Designing a minibinder against a PAS fold-4 domain

The surface this binder covers is mostly a stretch of target helix, where alanines and larger hydrophobic residues lie between charged ones, together with nearby strands and loops. The target is a PAS fold-4 domain-containing protein from Gammaproteobacteria, and the binder has 63 residues.

Target sequence: MHPLDEALSRLSATVAEAKESARHSRETALLVALRAWMDCRSTPAWLKSPDAREMLYINPAYTRQFGITYPGYGGQPDSAVWDDDTAAAFCKNDLRVLAANTEMEFIEDVGGIMYRVRKWPAAIDGVVLGVAGECLEPVNAGH

Starting binder: SEEERLLKDELAEFLVILFARMTEAEARRAFEVVNRYLAANGYRRFSEETYREIVRRARERRR

All structures and binding changes here are a model's predictions, not observations. Each step makes one or more swaps in the running best, initially the starting binder, and is compared with it. Swaps always refer to binder residues.

Step 1. Problem: What does Glu49Ala do? Solution: Predicted affinity rises, and the swap is carried forward. Position 49, in the binder's third helix, has no steady contact with the target as either residue. Elsewhere, binder Met22 loses its contact with target Trp37. The contacts do not explain the gain.

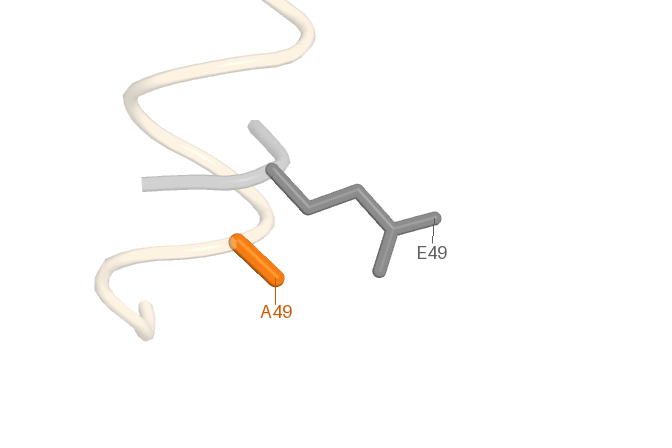
Glu49Ala, with no target residue near enough to draw; close-ups show the old side chain in gray, the new one in orange and target residues in blue. Here and below, any dashes link polar atoms that lie close in one sampled model; some don't hold up in repeat predictions, and the text doesn't count them.

Step 2. Problem: How does Glu3Gln + Met22Leu + Tyr37Asn fare? Solution: The binder is far less likely to bind, by the model. Glu3 only grazed target Ser21 and Ser25, loop residue Met22 lay against target Cys40, and Tyr37 rested on target Val32. The variant has no reliable placement. Trading a ring for a small polar amide may uncover the valine, but the three effects cannot be separated.

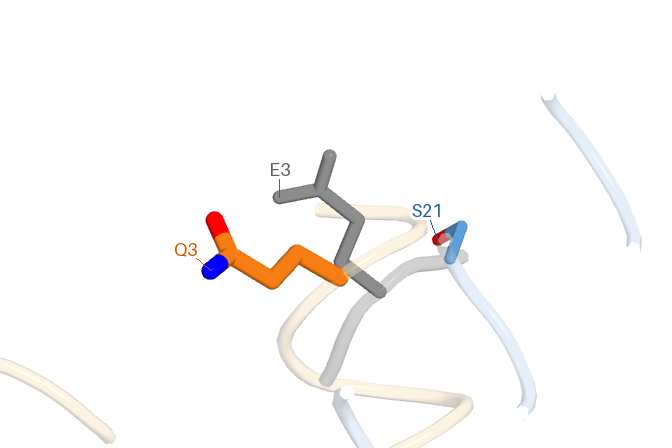
Glu3Gln beside target Ser21.

Step 3. Problem: What follows from Glu3Asp + Glu26Asp + Tyr37Arg? Solution: Predicted affinity falls sharply, and the model cannot settle on a pose. Both shortened acids had only glancing contacts, Glu26 with target Cys40 and Arg41. Arginine at 37 would bring a charge to hydrophobic target Val32, a plausible but unisolated cause.

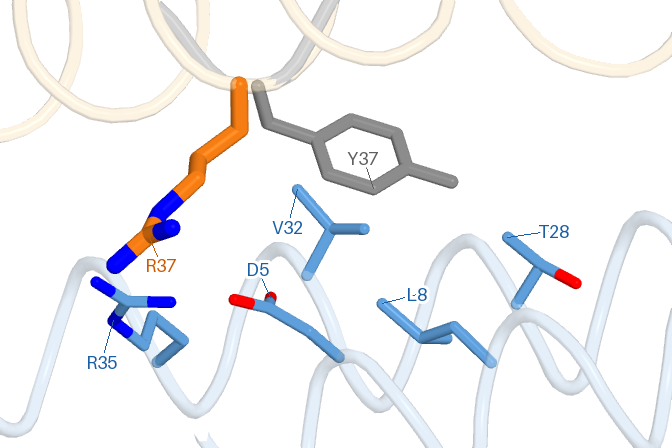
Tyr37Arg laid onto the earlier pose, with target Thr28, Val32 and Arg35 among the residues drawn.

Step 4. Problem: Where does Glu2Asp + Leu7Phe + Arg29Gln lead? Solution: Predicted affinity is lower, and the pose becomes uncertain. Glu2 had no steady contact and Arg29 just brushed target Cys40, whereas Leu7, in the first helix, sat on target Thr28 and Ala29. A rigid ring may fit those small residues poorly, though the other swaps could contribute.

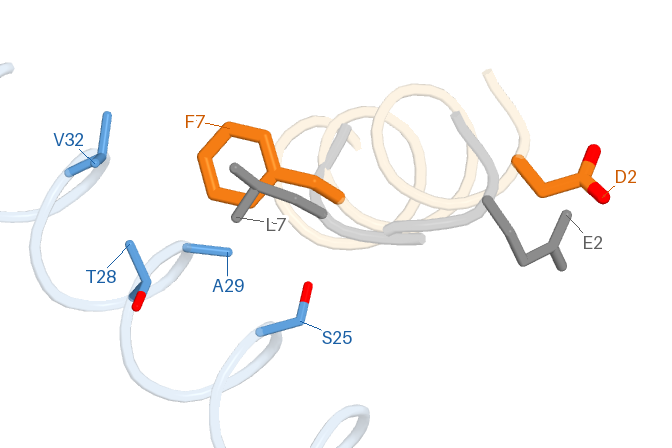
Leu7Phe and Glu2Asp, with target Ser25, Thr28, Ala29 and Val32.

Step 5. Problem: What happens with Ala30Phe alone? Solution: It is predicted to be very damaging. Ala30, in the second helix, touched target Ala36, and with phenylalanine no dependable pose emerges. Two alanines in contact imply closely spaced backbones, probably too close for a ring.

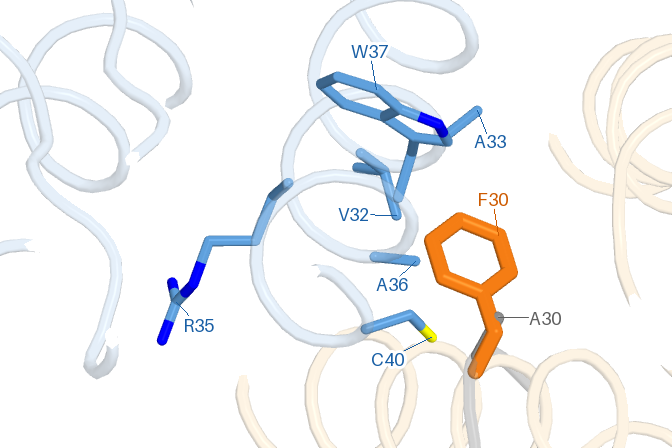
Ala30Phe laid onto the earlier pose, with target Ala33, Ala36, Trp37 and their neighbors.

Step 6. Problem: How does Ala30Val + Tyr37Phe + Phe46Tyr compare? Solution: Predicted affinity is much higher, and all three swaps join the running best. Val30 keeps the contact with target Ala36. Phe37 covers target Thr28 and Ala29 as well as Val32, perhaps because a ring without a hydroxyl settles more easily there. Loop position 46 has no steady contact before or after. The pose also shifts: binder Leu7 trades target Thr28 for Arg26, binder Leu11 leaves target Val32 and Ala33, and binder Glu10 reaches target Ile124 while nearing the like charge of target Asp125. No single swap can take the credit.

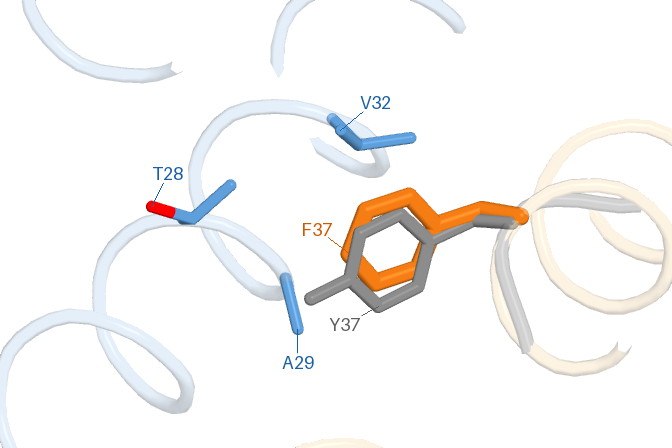
Tyr37Phe, with the old binder laid onto the new pose, beside target Thr28, Ala29 and Val32.

Step 7. Problem: What is the effect of Glu26Phe? Solution: Predicted affinity drops steeply. In the running best, Glu26 lies against target Cys40 and forms a salt bridge with target Arg41. The variant cannot be placed with confidence. Phenylalanine cannot supply that charge pairing, and its bulk may add to the cost.

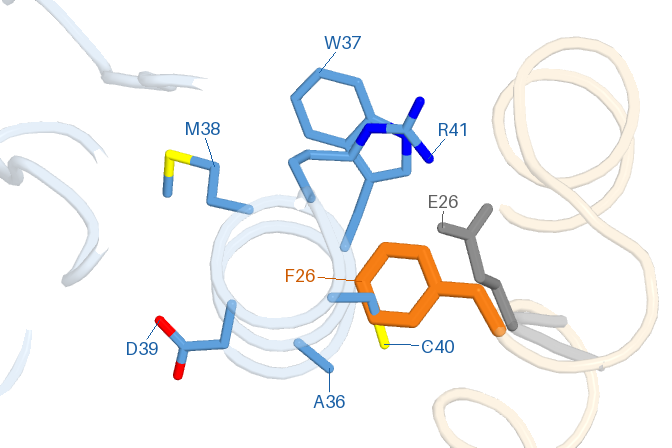
Glu26Phe laid onto the earlier pose, with target Trp37, Cys40, Arg41 and nearby residues.

Step 8. Problem: What does the model make of Leu18Asn? Solution: The swap is predicted to be severely damaging, leaving no clear pose. Leu18, in the first helix, nestled among target Ala33, Leu34, Trp37 and Trp120. Asparagine is similar in size but polar, and this hydrophobic cluster probably offers little to repay the water its amide must shed.

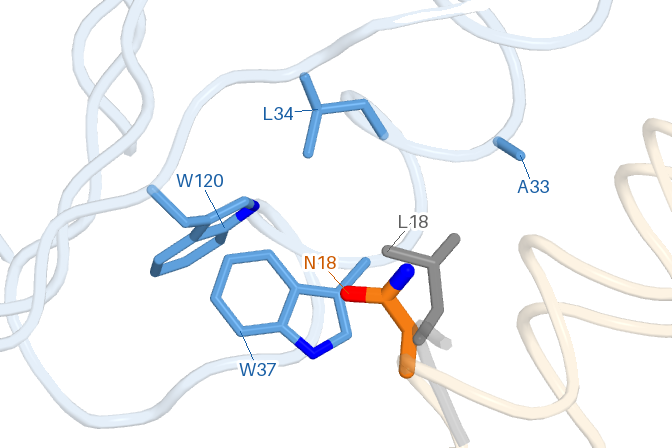
Leu18Asn among target Ala33, Leu34, Trp37 and Trp120.

Step 9. Problem: How does Leu15Phe turn out? Solution: By the model, the binder is much less likely to bind. Leu15 made only faint contact with target Ala33, yet the variant has no trustworthy pose. That contact hardly explains the loss; the ring might crowd the interface or disturb the binder's own packing.

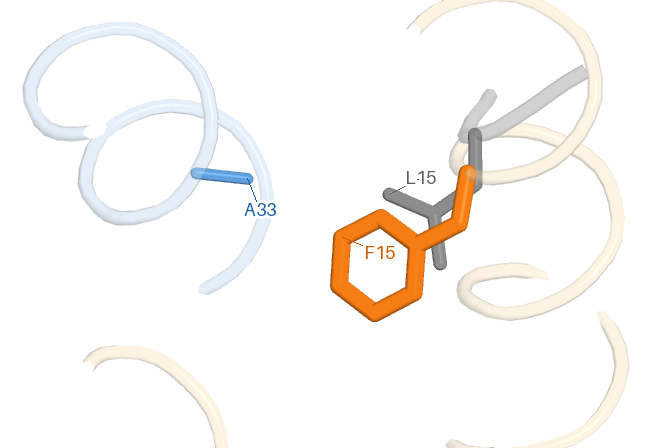
Leu15Phe near target Ala33.

Step 10. Problem: What comes of Glu10Arg + Arg21Phe + Arg29Met? Solution: Predicted affinity is far lower, with the binder's position unresolved. Glu10 paired with target Arg26, so arginine would turn that attraction into repulsion, even while complementing target Asp125. Arg21 lay on target Trp37 and Trp120, made a backbone hydrogen bond with target Arg41 and formed a salt bridge with target Glu103. Arg29 only skimmed target Cys40. Removing two salt bridges together is a plausible explanation.

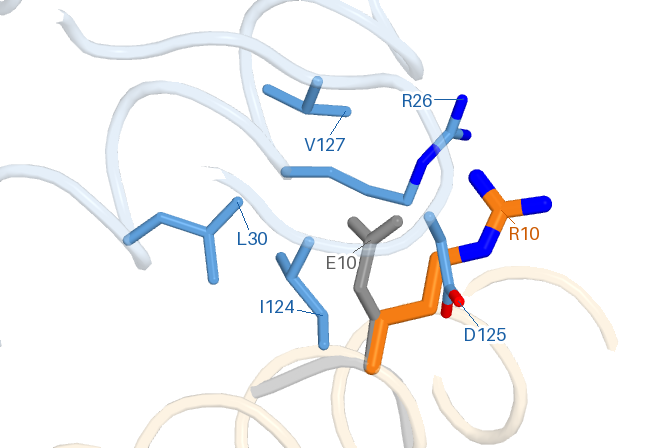
Glu10Arg laid onto the earlier pose, with target Arg26, Leu30, Ile124, Asp125 and Val127.

Step 11. Problem: What does Leu11Asn change? Solution: Predicted affinity falls a long way. Leu11 covered target Ala29 and Leu30, and the model finds no convincing arrangement with asparagine. As at position 18, the likely trouble is a polar amide facing side chains that cannot hydrogen bond with it.

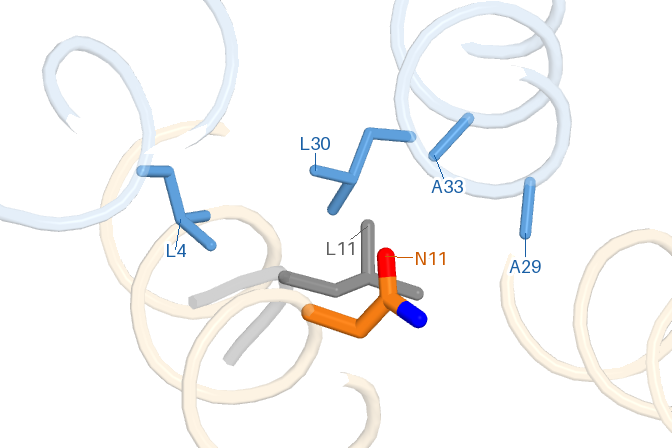
Leu11Asn with target Leu4, Ala29, Leu30 and Ala33.

Step 12. Problem: How does Phe14Tyr + Phe37Tyr + Asn41Pro perform? Solution: The combination is predicted to be highly damaging, and it yields no firm pose. Phe14 sat among target Leu30, Leu34, Ile124 and Leu129, and Phe37 on target Thr28, Ala29 and Val32. Both gain a hydroxyl on largely nonpolar ground. Asn41 had no steady contact, but proline could distort the second helix, so the cause remains open.

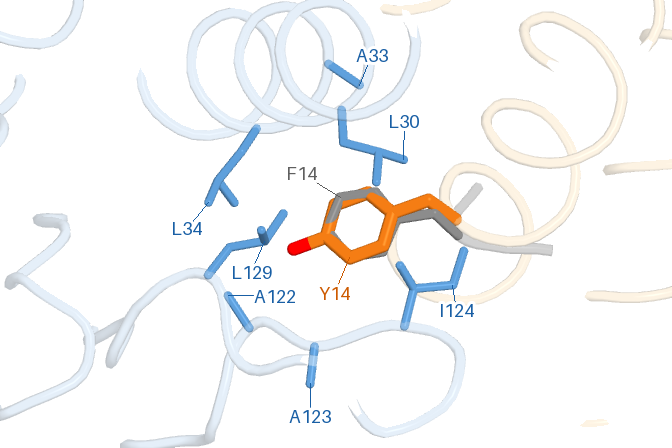
Phe14Tyr with target Leu30, Leu34, Ile124, Leu129 and their neighbors.

Step 13. Problem: What results from Glu3Asp + Leu18Phe + Arg21His? Solution: Predicted affinity is much lower. Asp3 loses a slight touch on target Ala22. Phe18 keeps target Ala33, Leu34 and Trp37 but misses Trp120, and His21 holds none of the arginine's contacts. The pose shifts, with binder Leu7 and Leu11 regaining the contacts they lost in step 6 and binder Glu10 leaving target Ile124. Losing hold of target Trp120 and Glu103 may account for the decline.

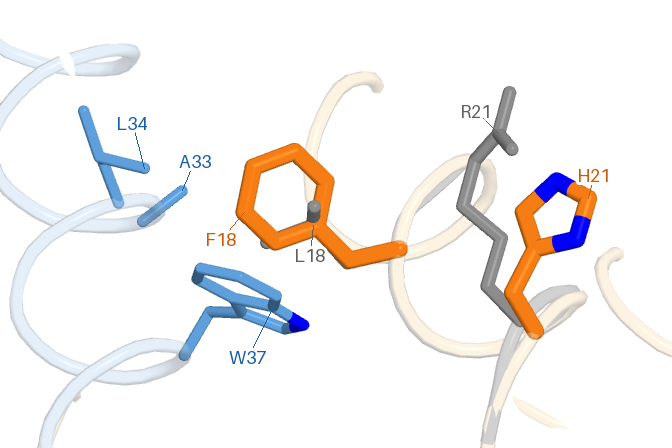
Leu18Phe and Arg21His, with the old binder laid onto the new pose, beside target Ala33, Leu34 and Trp37.

Step 14. Problem: What about Leu7Tyr? Solution: The model rates the binder far less likely to bind and gives it no assured pose. Leu7 lay along target Ser25, Arg26 and Ala29. Together with the phenylalanine of step 4, this single swap suggests that the spot suits a compact aliphatic side chain better than a ring.

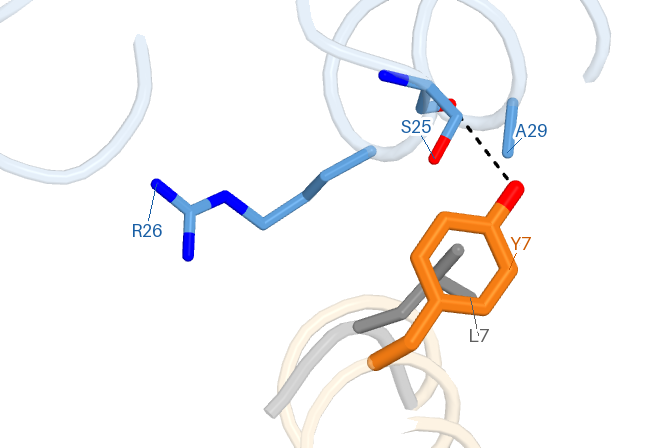
Leu7Tyr against target Ser25, Arg26 and Ala29.

Step 15. Problem: What is the outcome of Leu15Arg + Met22Pro + Val33Ser? Solution: Predicted affinity plunges, and the docking is uncertain. Leu15 was just within reach of target Ala33, Met22 rested on target Trp37, and Val33 on target Ala36. The swaps add a charge, stiffen a loop and replace a hydrophobic contact with a polar one. Any of these could be responsible.

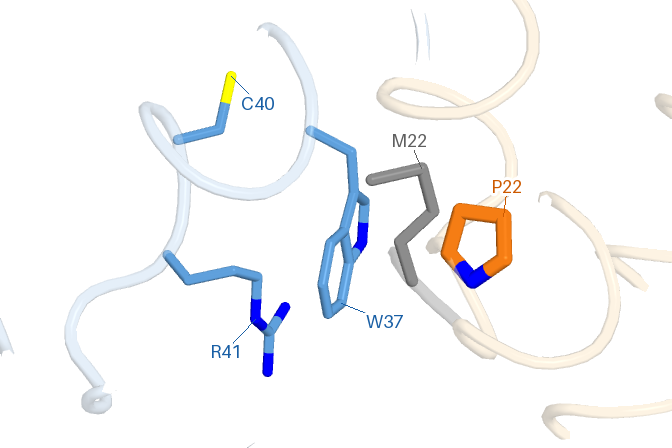
Met22Pro near target Trp37, Cys40 and Arg41.

Step 16. Problem: How does Glu10Leu + Glu32Arg + Arg45Pro fare? Solution: The set is predicted to be advantageous and becomes the running best. Glu10 had a salt bridge to target Arg26 and touched target Ile124, but sat near the negative target Asp125. Leu10 lies against all three and adds target Leu30. Better packing and relief of repulsion may outweigh the lost bridge. Positions 32 and 45 have no steady contacts either way, though they could act indirectly. Elsewhere, binder Met22 gains target Cys40, and binder Arg21 approaches the like-charged target Arg118.

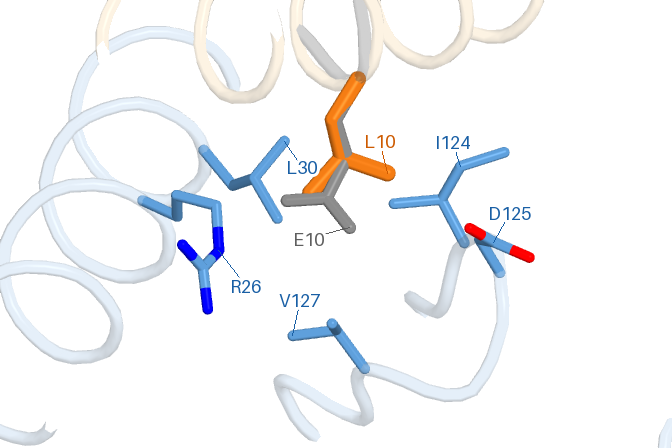
Glu10Leu with target Arg26, Leu30, Ile124, Asp125 and Val127.

Step 17. Problem: What does Leu10Phe do? Solution: Predicted affinity falls heavily, and no credible pose remains. Leu10 fitted between target Arg26, Leu30, Ile124 and Asp125. Since phenylalanine is also hydrophobic, the difficulty is presumably its size or flat shape.

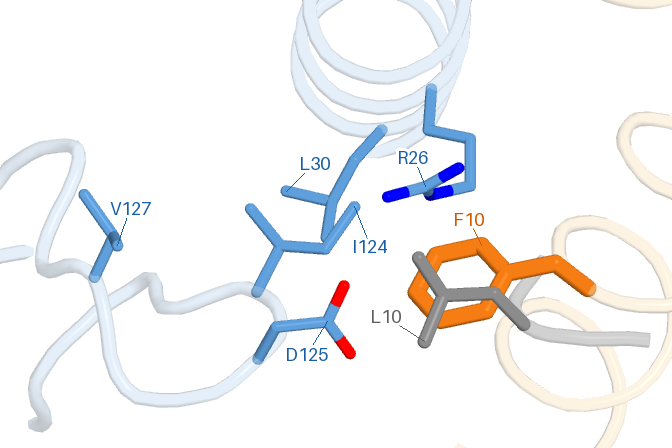
Leu10Phe among target Arg26, Leu30, Ile124, Asp125 and Val127.

Step 18. Problem: Where does Leu18Glu + Phe37Met + Tyr43Phe leave the binder? Solution: It is far less likely to bind, by the model, which cannot place it reliably. Glutamate would put a charge where Leu18 met target Ala33, Leu34, Trp37 and Trp120, probably a costly burial. Methionine also gives up the flat ring covering target Thr28, Ala29 and Val32, while Tyr43 only grazed target Ser25. Their separate effects are unknown.

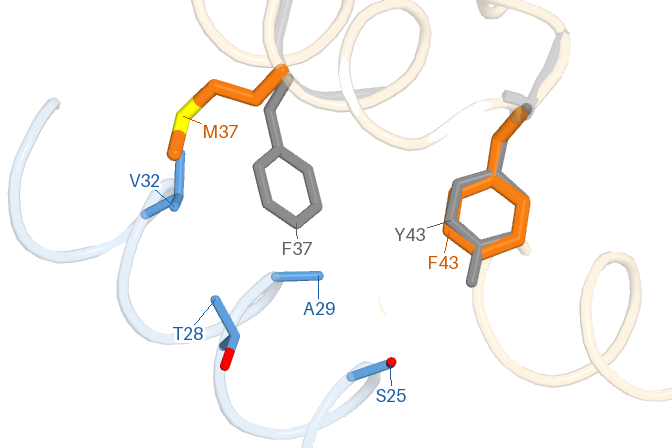
Phe37Met and Tyr43Phe laid onto the earlier pose, with target Ser25, Thr28, Ala29 and Val32.

Step 19. Problem: What happens with Phe14Val? Solution: It is predicted to be strongly damaging, with the pose left in doubt. Phe14 spanned Leu30 and Leu34 on the target's helix and Ile124 and Leu129 on its strands. Valine is hydrophobic too, but likely too short to bridge them.

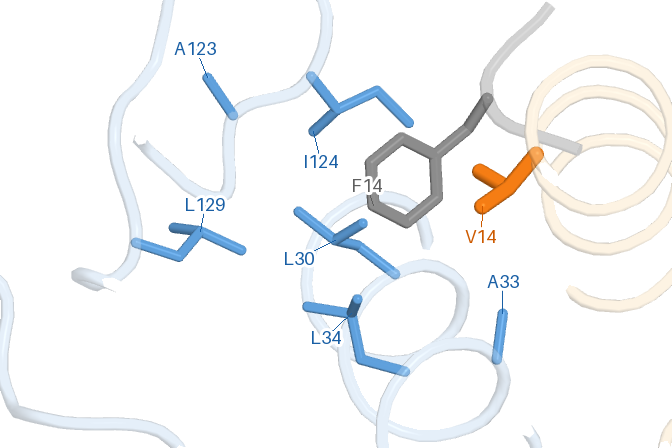
Phe14Val with target Leu30, Leu34, Ile124, Leu129 and nearby alanines.

The best design overall comes from step 16 and carries Glu10Leu + Ala30Val + Glu32Arg + Tyr37Phe + Arg45Pro + Phe46Tyr + Glu49Ala. Its predicted affinity is far higher than that of the starting binder, and its interface is modelled with confidence.

Final binder: SEEERLLKDLLAEFLVILFARMTEAEARRVFRVVNRFLAANGYRPYSEATYREIVRRARERRR

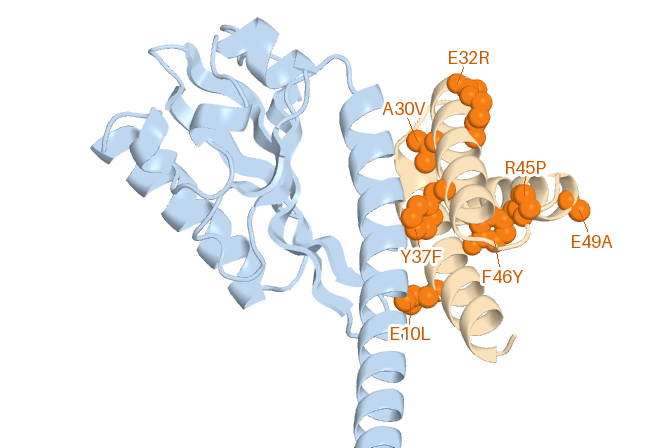
The final complex, with the target in pale blue, the binder in pale orange and the side chains that differ from the start as orange spheres.

For this target, the predictions favor a closely fitted hydrophobic face on two binder helices. On the first, leucines at 7, 10 and 11 cover target Arg26, Ala29, Leu30 and Ile124. Binder Phe14 bridges the target's helix and strands, and binder Leu18 sits among target Leu34, Trp37 and Trp120. Single swaps support Leu7, Leu10, Leu11, Phe14, Leu15 and Leu18 over the alternatives tried. On the second helix, the predictions favor a small side chain such as valine at 30, beside binder Val33 on target Ala36, and phenylalanine at 37 over target Thr28, Ala29 and Val32, although these preferences rest partly on combined swaps.

At the edges, they favor keeping binder Glu26 paired with target Arg41 and, less certainly, binder Arg21 with target Glu103 and binder Met22 against target Trp37 and Cys40. They argue against aromatic rings at binder positions 7, 10, 15, 26 and 30, polar side chains at 11 and 18, and a small residue at 14. Each hydrophobic side chain is best matched to the size and shape of the space the target offers.